The target was an HPt domain-containing protein from Desulfomicrobium.

Target sequence: MILRDGISPKKEYDVENSLERRVLDHLCRVYGLGLEEVRELYAIGRDTVGGTLGSLEEAQAREDWAGMADAAHMLKGTLFNMGLQELGEAARNLEMAAKEARTAEARRLHAELGLQLKEFRVPAAGA

Starting binder sequence: MSLEEVIKAKKEKNREAFAKFLIQLAMLILKRLKETGNFEAYNKLRNKISKFLSADEDDKEKFADELFDFLIDYAKSQ

All structures and effects described here came from computation, and none was measured in an experiment.

## Mutant 1

K10N/I72L was predicted to be neutral. In binder helix 1, Asn10 formed a hydrogen bond to target Glu58 in place of the lysine's salt bridge. In helix 3, Leu72 lay against target Phe80, as isoleucine had. Both target residues thus kept a partner, and the starting design remained the parent sequence.

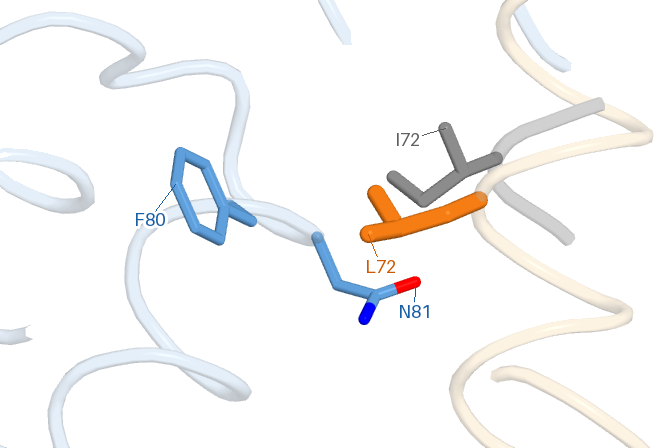
I72L beside target Phe80 and Asn81, with the old side chain in gray, the new one in orange and target residues in blue. Only one of the repeated predictions is pictured each time, with dashes for its possible hydrogen bonds; the text counts only contacts that most of the models share.

## Mutant 2

With F18Y/L67I, predicted affinity increased greatly. Tyr18 in binder helix 1 still covered target Met74 and Gly77 but no longer met Thr78. Binder position 67 made no steady target contact before or after, while nearby Leu71 gained one with target Asn81. These small shifts did not explain so large a gain. Both replacements entered the parent sequence.

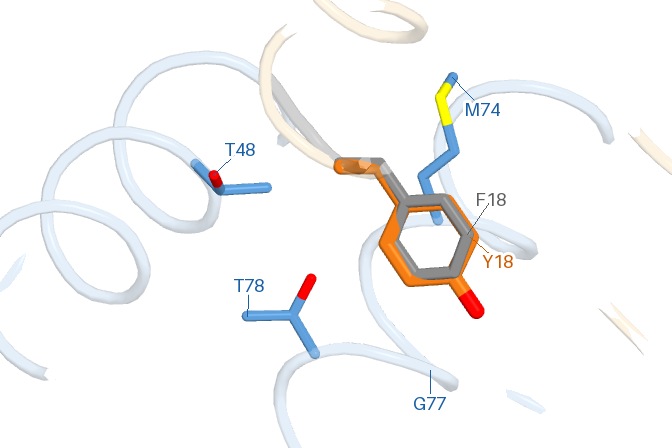
F18Y with target Thr48, Met74, Gly77 and Thr78.

## Mutant 3

A17L/Y18F ranked lower than the parent sequence. Binder Leu17 kept the backbone hydrogen bond to target Thr48 and extended to Asp47, setting a nonpolar group beside a carboxylate. Phe18 touched the same target residues as tyrosine, but binder Leu71 lost target Asn81. Either the leucine or the missing hydroxyl could have been responsible.

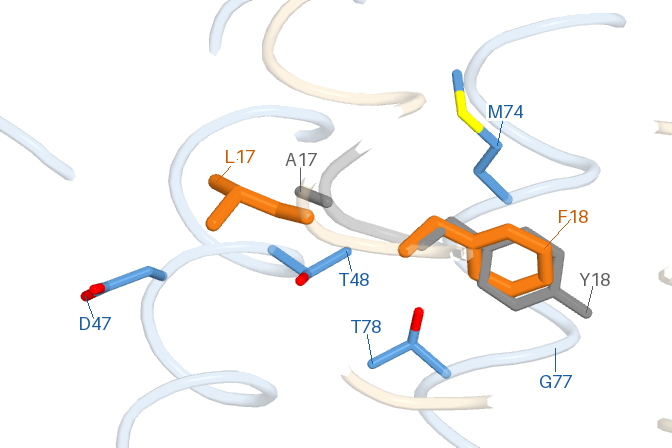
Y18F and A17L among target Asp47, Thr48, Met74, Gly77 and Thr78.

## Mutant 4

The predicted effect of E61Y/F68Y, both in binder helix 3, was strongly negative. Tyr61 removed a negative charge from beside target Asp70 but found no steady partner. Tyr68 retained target Gly77 and Phe80 and lost Asn81. A hydroxyl can be costly to bury, although its effect here could not be separated from that of E61Y.

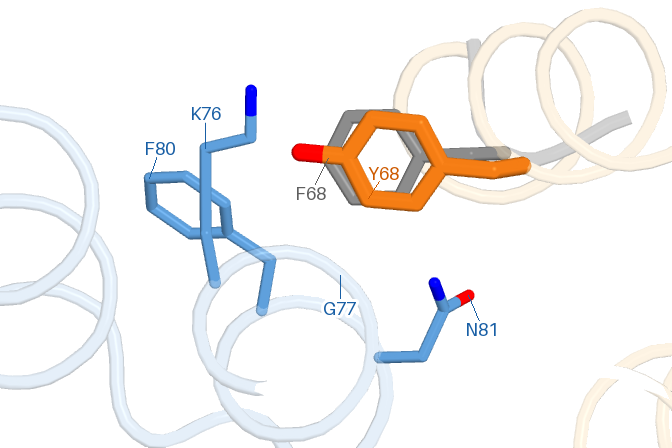
F68Y near target Lys76, Gly77, Phe80 and Asn81.

## Mutant 5

K10S/Y74D was predicted to be highly deleterious. In the parent sequence, Lys10 formed a salt bridge with target Glu58, and Tyr74 in helix 3 rested against target Tyr31. Serine lacks the charge for the first interaction and aspartate the ring for the second. The mutant could not be placed on the target with confidence, so its contacts were unknown.

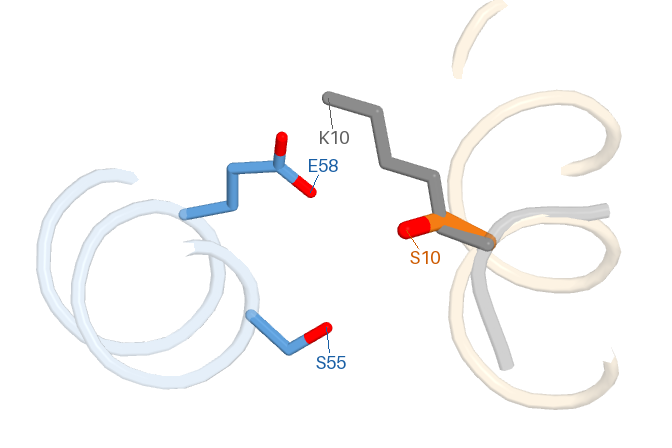
K10S with target Ser55 and Glu58.

## Mutant 6

For K11E/Y18L, predicted affinity decreased sharply. Binder Lys11 had touched target Asp70, whereas glutamate, which shares the aspartate's charge, made no lasting contact. Leu18 kept target Met74 but exchanged Gly77 for Thr78, and binder Asn14 and Phe21 also lost contacts. A flat ring may cover the backbone exposed at a glycine better than a branched side chain does.

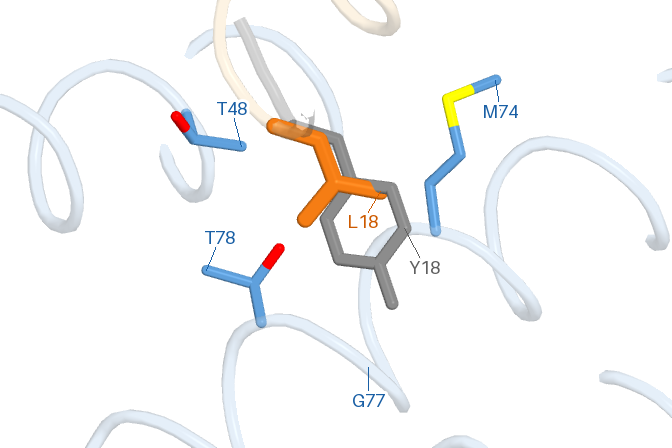
Y18L beside target Thr48, Met74, Gly77 and Thr78.

## Mutant 7

V6E/I72L ranked far lower. Binder Leu72 still met target Phe80, and neither residue at position 6 steadily touched the target. Further along helix 1, however, contacts with target Asp70 and Thr52 disappeared, as did the backbone hydrogen bond to Thr48. Since I72L had been tolerated in mutant 1, an indirect effect of Glu6 seemed the likelier cause.

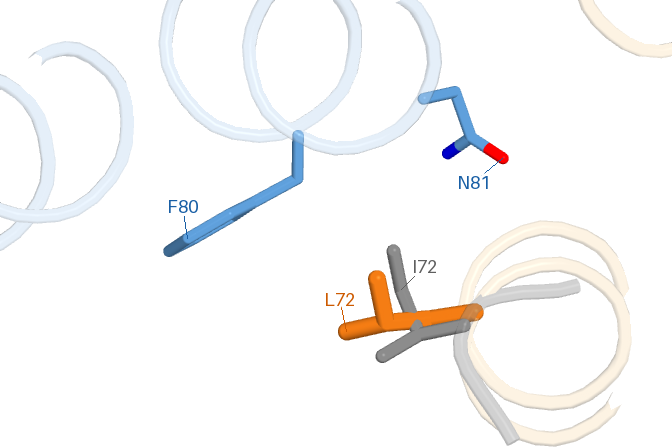
I72L next to target Phe80 and Asn81.

## Mutant 8

D65H/F68M had a negative predicted effect. In binder helix 3, His65 preserved the aspartate's hydrogen bond to target His73 and also leaned against that residue. Met68 kept target Gly77 but gave up Phe80 and Asn81, and several helix 1 contacts shifted. The loss of aromatic packing may have contributed, but neither replacement was tested alone.

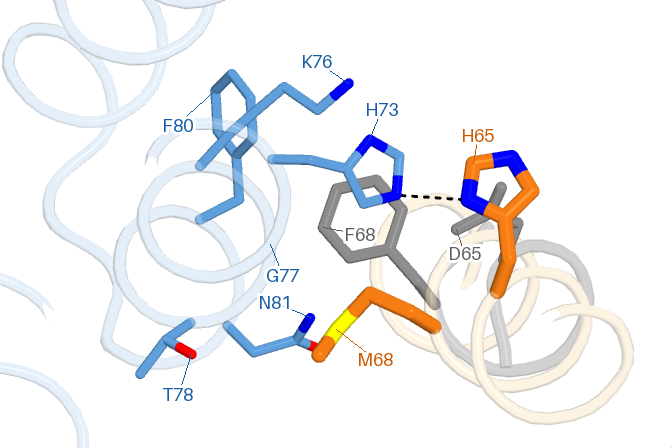
F68M and D65H with target His73, Gly77, Phe80, Asn81 and their neighbors.

## Mutant 9

E61D/D65M caused a large decrease in predicted affinity. Neither new binder side chain held a target contact. The shorter Asp61 was no longer close to target Asp70, which should have eased repulsion, but Met65 lost the hydrogen bond to target His73. This suggested that a polar partner for the histidine was useful.

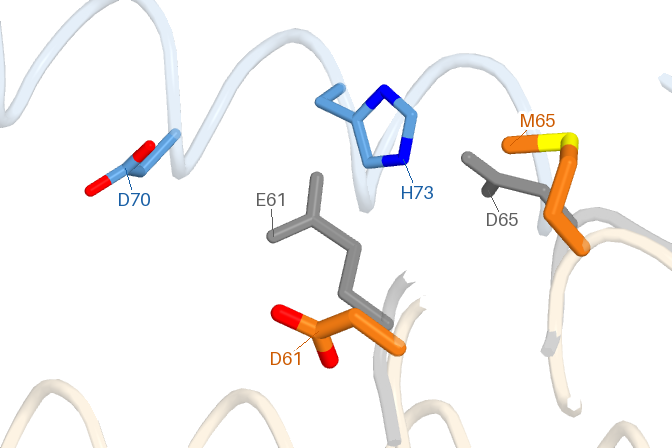
E61D and D65M near target Asp70 and His73.

## Mutant 10

Y18L/K20V was predicted to be strongly deleterious. In binder helix 1, Val20 maintained the lysine's contact with target Ile44. Leu18 left target Met74 and Gly77 for Thr78, and binder Ala17 lost its backbone hydrogen bond to target Thr48. The resemblance to mutant 6 strengthened the inference that position 18 favored an aromatic ring.

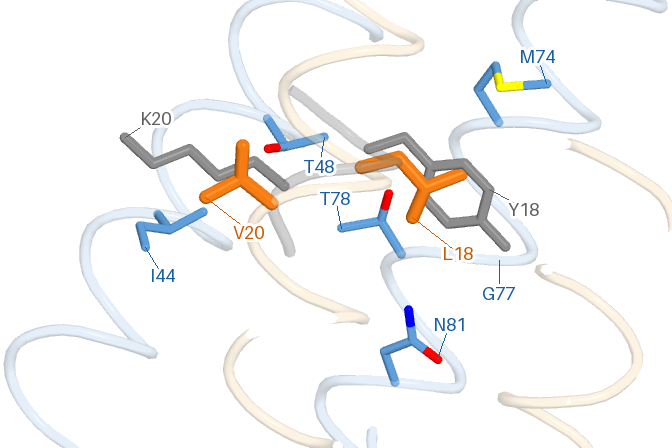
Y18L and K20V among target Ile44, Thr48, Met74, Gly77, Thr78 and Asn81.

## Mutant 11

N14H/E61K ranked lower. Asn14 in binder helix 1 had touched target Thr52 and Met74 and formed a hydrogen bond with Ser55. Histidine lay against Ser55 and Met74 but lost the bond and the Thr52 contact. Binder Lys61 removed the like-charge pairing with target Asp70 and reached His73, yet formed no salt bridge. The rigid ring at position 14 may have cost more than the charge reversal returned.

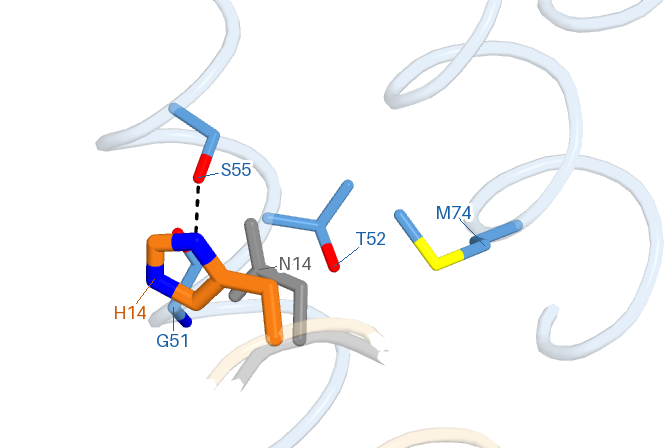
N14H with target Gly51, Thr52, Ser55 and Met74.

## Mutant 12

The predicted effect of K10Q/L22H was negative. Binder Gln10 lost the salt bridge and only grazed target Gly51, Ser55 and Glu58. His22, also in helix 1, turned a marginal contact with target Asn81 into a hydrogen bond, while binder Leu71 lost that same partner. Mutant 1 had tolerated loss of the salt bridge, so that loss alone was a doubtful explanation.

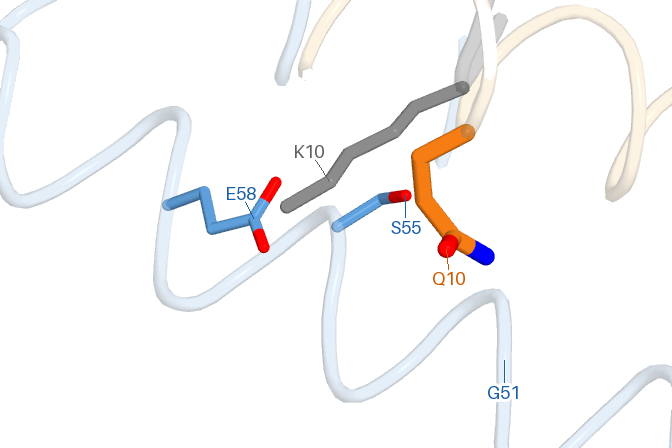
K10Q beside target Gly51, Ser55 and Glu58.

## Mutant 13

N14M/E61R was predicted to be beneficial. Binder Met14 gave up the hydrogen bond to target Ser55, but its flexible side chain spread across Thr52, Ser55, Ala71 and Met74. Where glutamate had faced a like charge, binder Arg61 formed salt bridges with target Asp70 and Glu95 and a hydrogen bond with His73, although it also approached Lys99. Broader packing and better charge pairing could both have helped, and the pair joined the parent sequence.

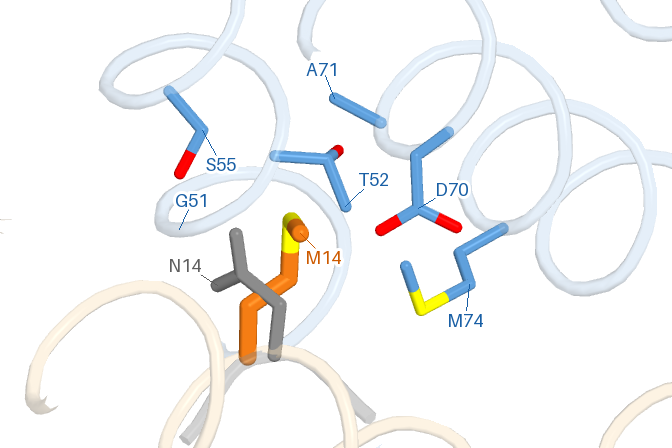
N14M among target Gly51, Thr52, Ser55, Asp70, Ala71 and Met74.

## Mutant 14

With I29V/R61Q, predicted affinity decreased greatly. Val29 in binder helix 1 still touched target Tyr31. The uncharged Gln61 merely brushed target His73 and Met74, without the arginine's hydrogen bond or its salt bridges to target Asp70 and Glu95. Loss of this network was the more plausible cause, though the smaller valine may have shared in it.

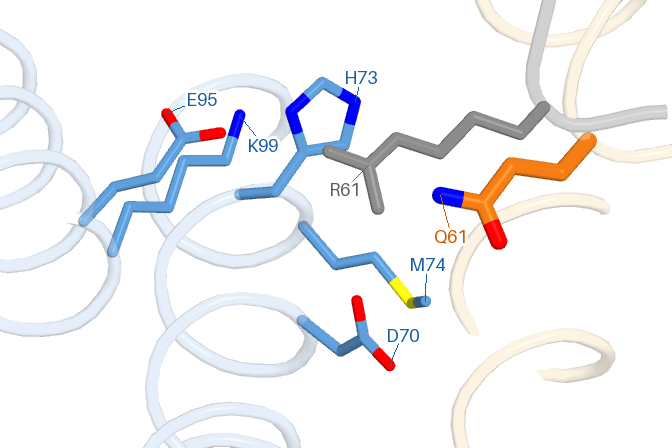
R61Q with target Asp70, His73, Met74, Glu95 and Lys99.

## Mutant 15

A17R/Q24R ranked higher. In binder helix 1, Arg17 added a salt bridge to target Asp47 and kept the backbone hydrogen bond to Thr48. Arg24 paired with target Glu40 while lying along Leu41 and Ile44, as glutamine had. Arginine probably suited this surface because its aliphatic stem can preserve packing while its charged tip reaches an acid. Both replacements were carried into the parent sequence.

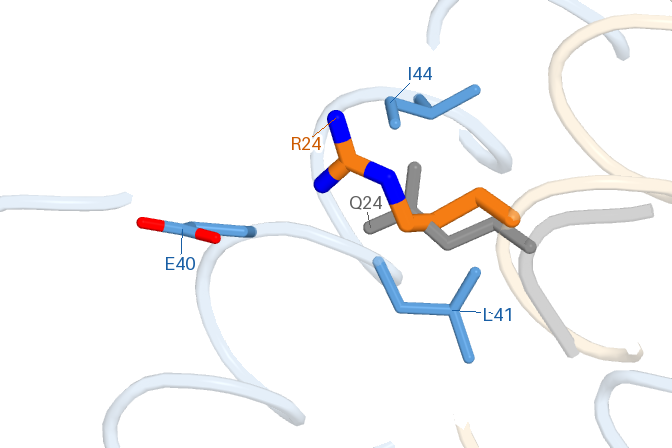
Q24R near target Glu40, Leu41 and Ile44.

## Mutant 16

I7K/F68L was predicted to be deleterious. Ile7, early in binder helix 1, had rested against target Arg62, and lysine stayed there while bringing a like charge close. Binder Leu68 kept target Gly77 but no longer reached Phe80 or Asn81. Repulsion, reduced packing or both could have accounted for the result.

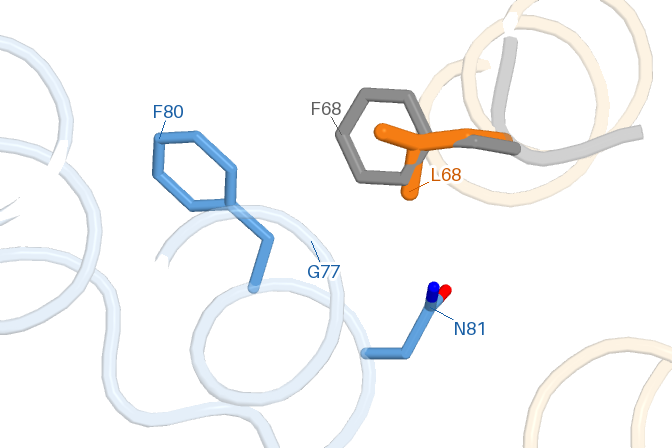
F68L beside target Gly77, Phe80 and Asn81.

## Mutant 17

F68L/I72L left predicted affinity essentially unchanged. Binder Leu68 again met only target Gly77, but Leu72 now touched target Asn81 as well as Phe80, and the backbone of binder Leu71 gained a hydrogen bond to target Tyr31. Either these contacts compensated for the missing ring, or Lys7 had been the main liability in mutant 16. The parent sequence was retained.

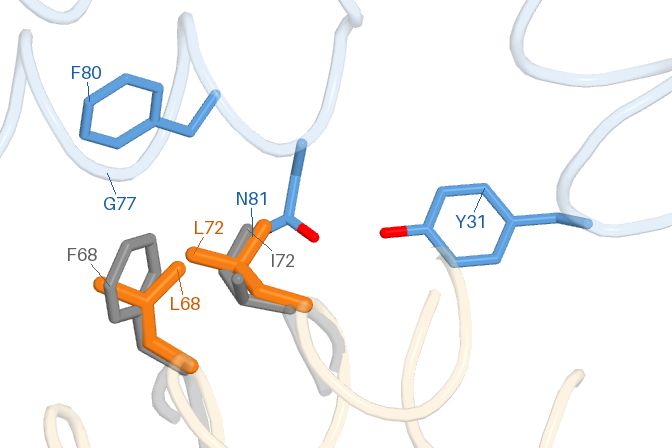
F68L and I72L with target Tyr31, Gly77, Phe80 and Asn81.

## Mutant 18

The predicted effect of L25K/L53K was neutral. Lys25 in binder helix 1 kept the leucine's contacts with target Tyr31, Leu41 and Asn81 and added hydrogen bonds to Tyr31 and Asn81. These may only have repaid the cost of partly removing a charge from water. Position 53, in binder helix 2, had no steady target contact in either form. Neither replacement was kept.

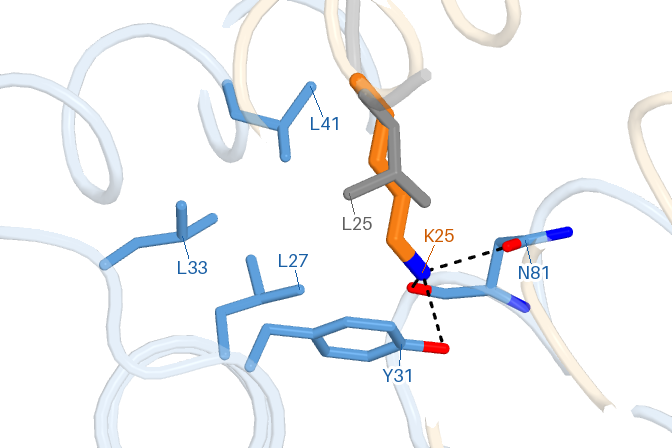
L25K among target Leu27, Tyr31, Leu33, Leu41 and Asn81.

## The resulting binder

The best design was mutant 15, which carried N14M/A17R/F18Y/Q24R/E61R/L67I and ranked far higher than the starting design, with a confidently predicted interface.

Final binder sequence: MSLEEVIKAKKEKMRERYAKFLIRLAMLILKRLKETGNFEAYNKLRNKISKFLSADEDDKRKFADEIFDFLIDYAKSQ

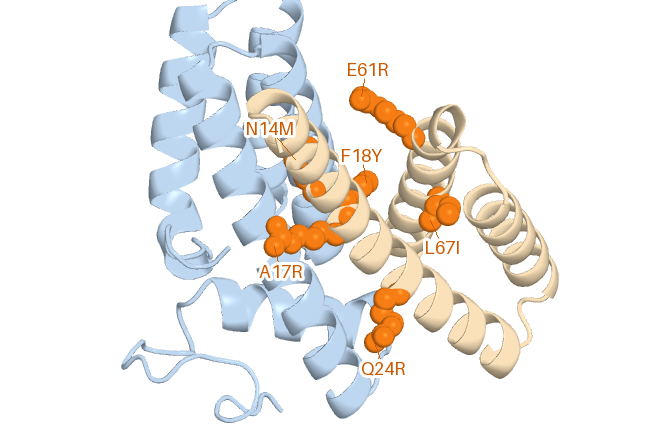
The final complex, with the target in pale blue, the binder in pale orange and side chains that differ from the start as orange spheres.

The predictions favored a largely nonpolar center on binder helix 1. A flexible methionine at position 14 covered target Ala71 and Met74, and an aromatic residue at 18, tyrosine in the highest-ranked designs, covered Met74 and Gly77. Binder Phe21, which was never varied, and Leu25 extended this surface over target Leu41 and Asn81. From helix 3, hydrophobic residues at 68 and 72 met the region around target Phe80, where a pair of leucines also served, and Tyr74 met target Tyr31.

Around this center, the predictions favored long, positive side chains facing the target's acids: arginine at binder position 17 for Asp47, at 24 for Glu40, and at 61 for Asp70 and Glu95. A hydrogen-bonding partner for target His73 at position 65 also appeared useful. Because replacements came in pairs, these individual preferences remained inferences. The predictions disfavored binders with leucine at 18, tyrosine or methionine at 68, glutamine in place of Arg61, acidic residues at 6, 11 or 74, or a lysine at 7 beside target Arg62.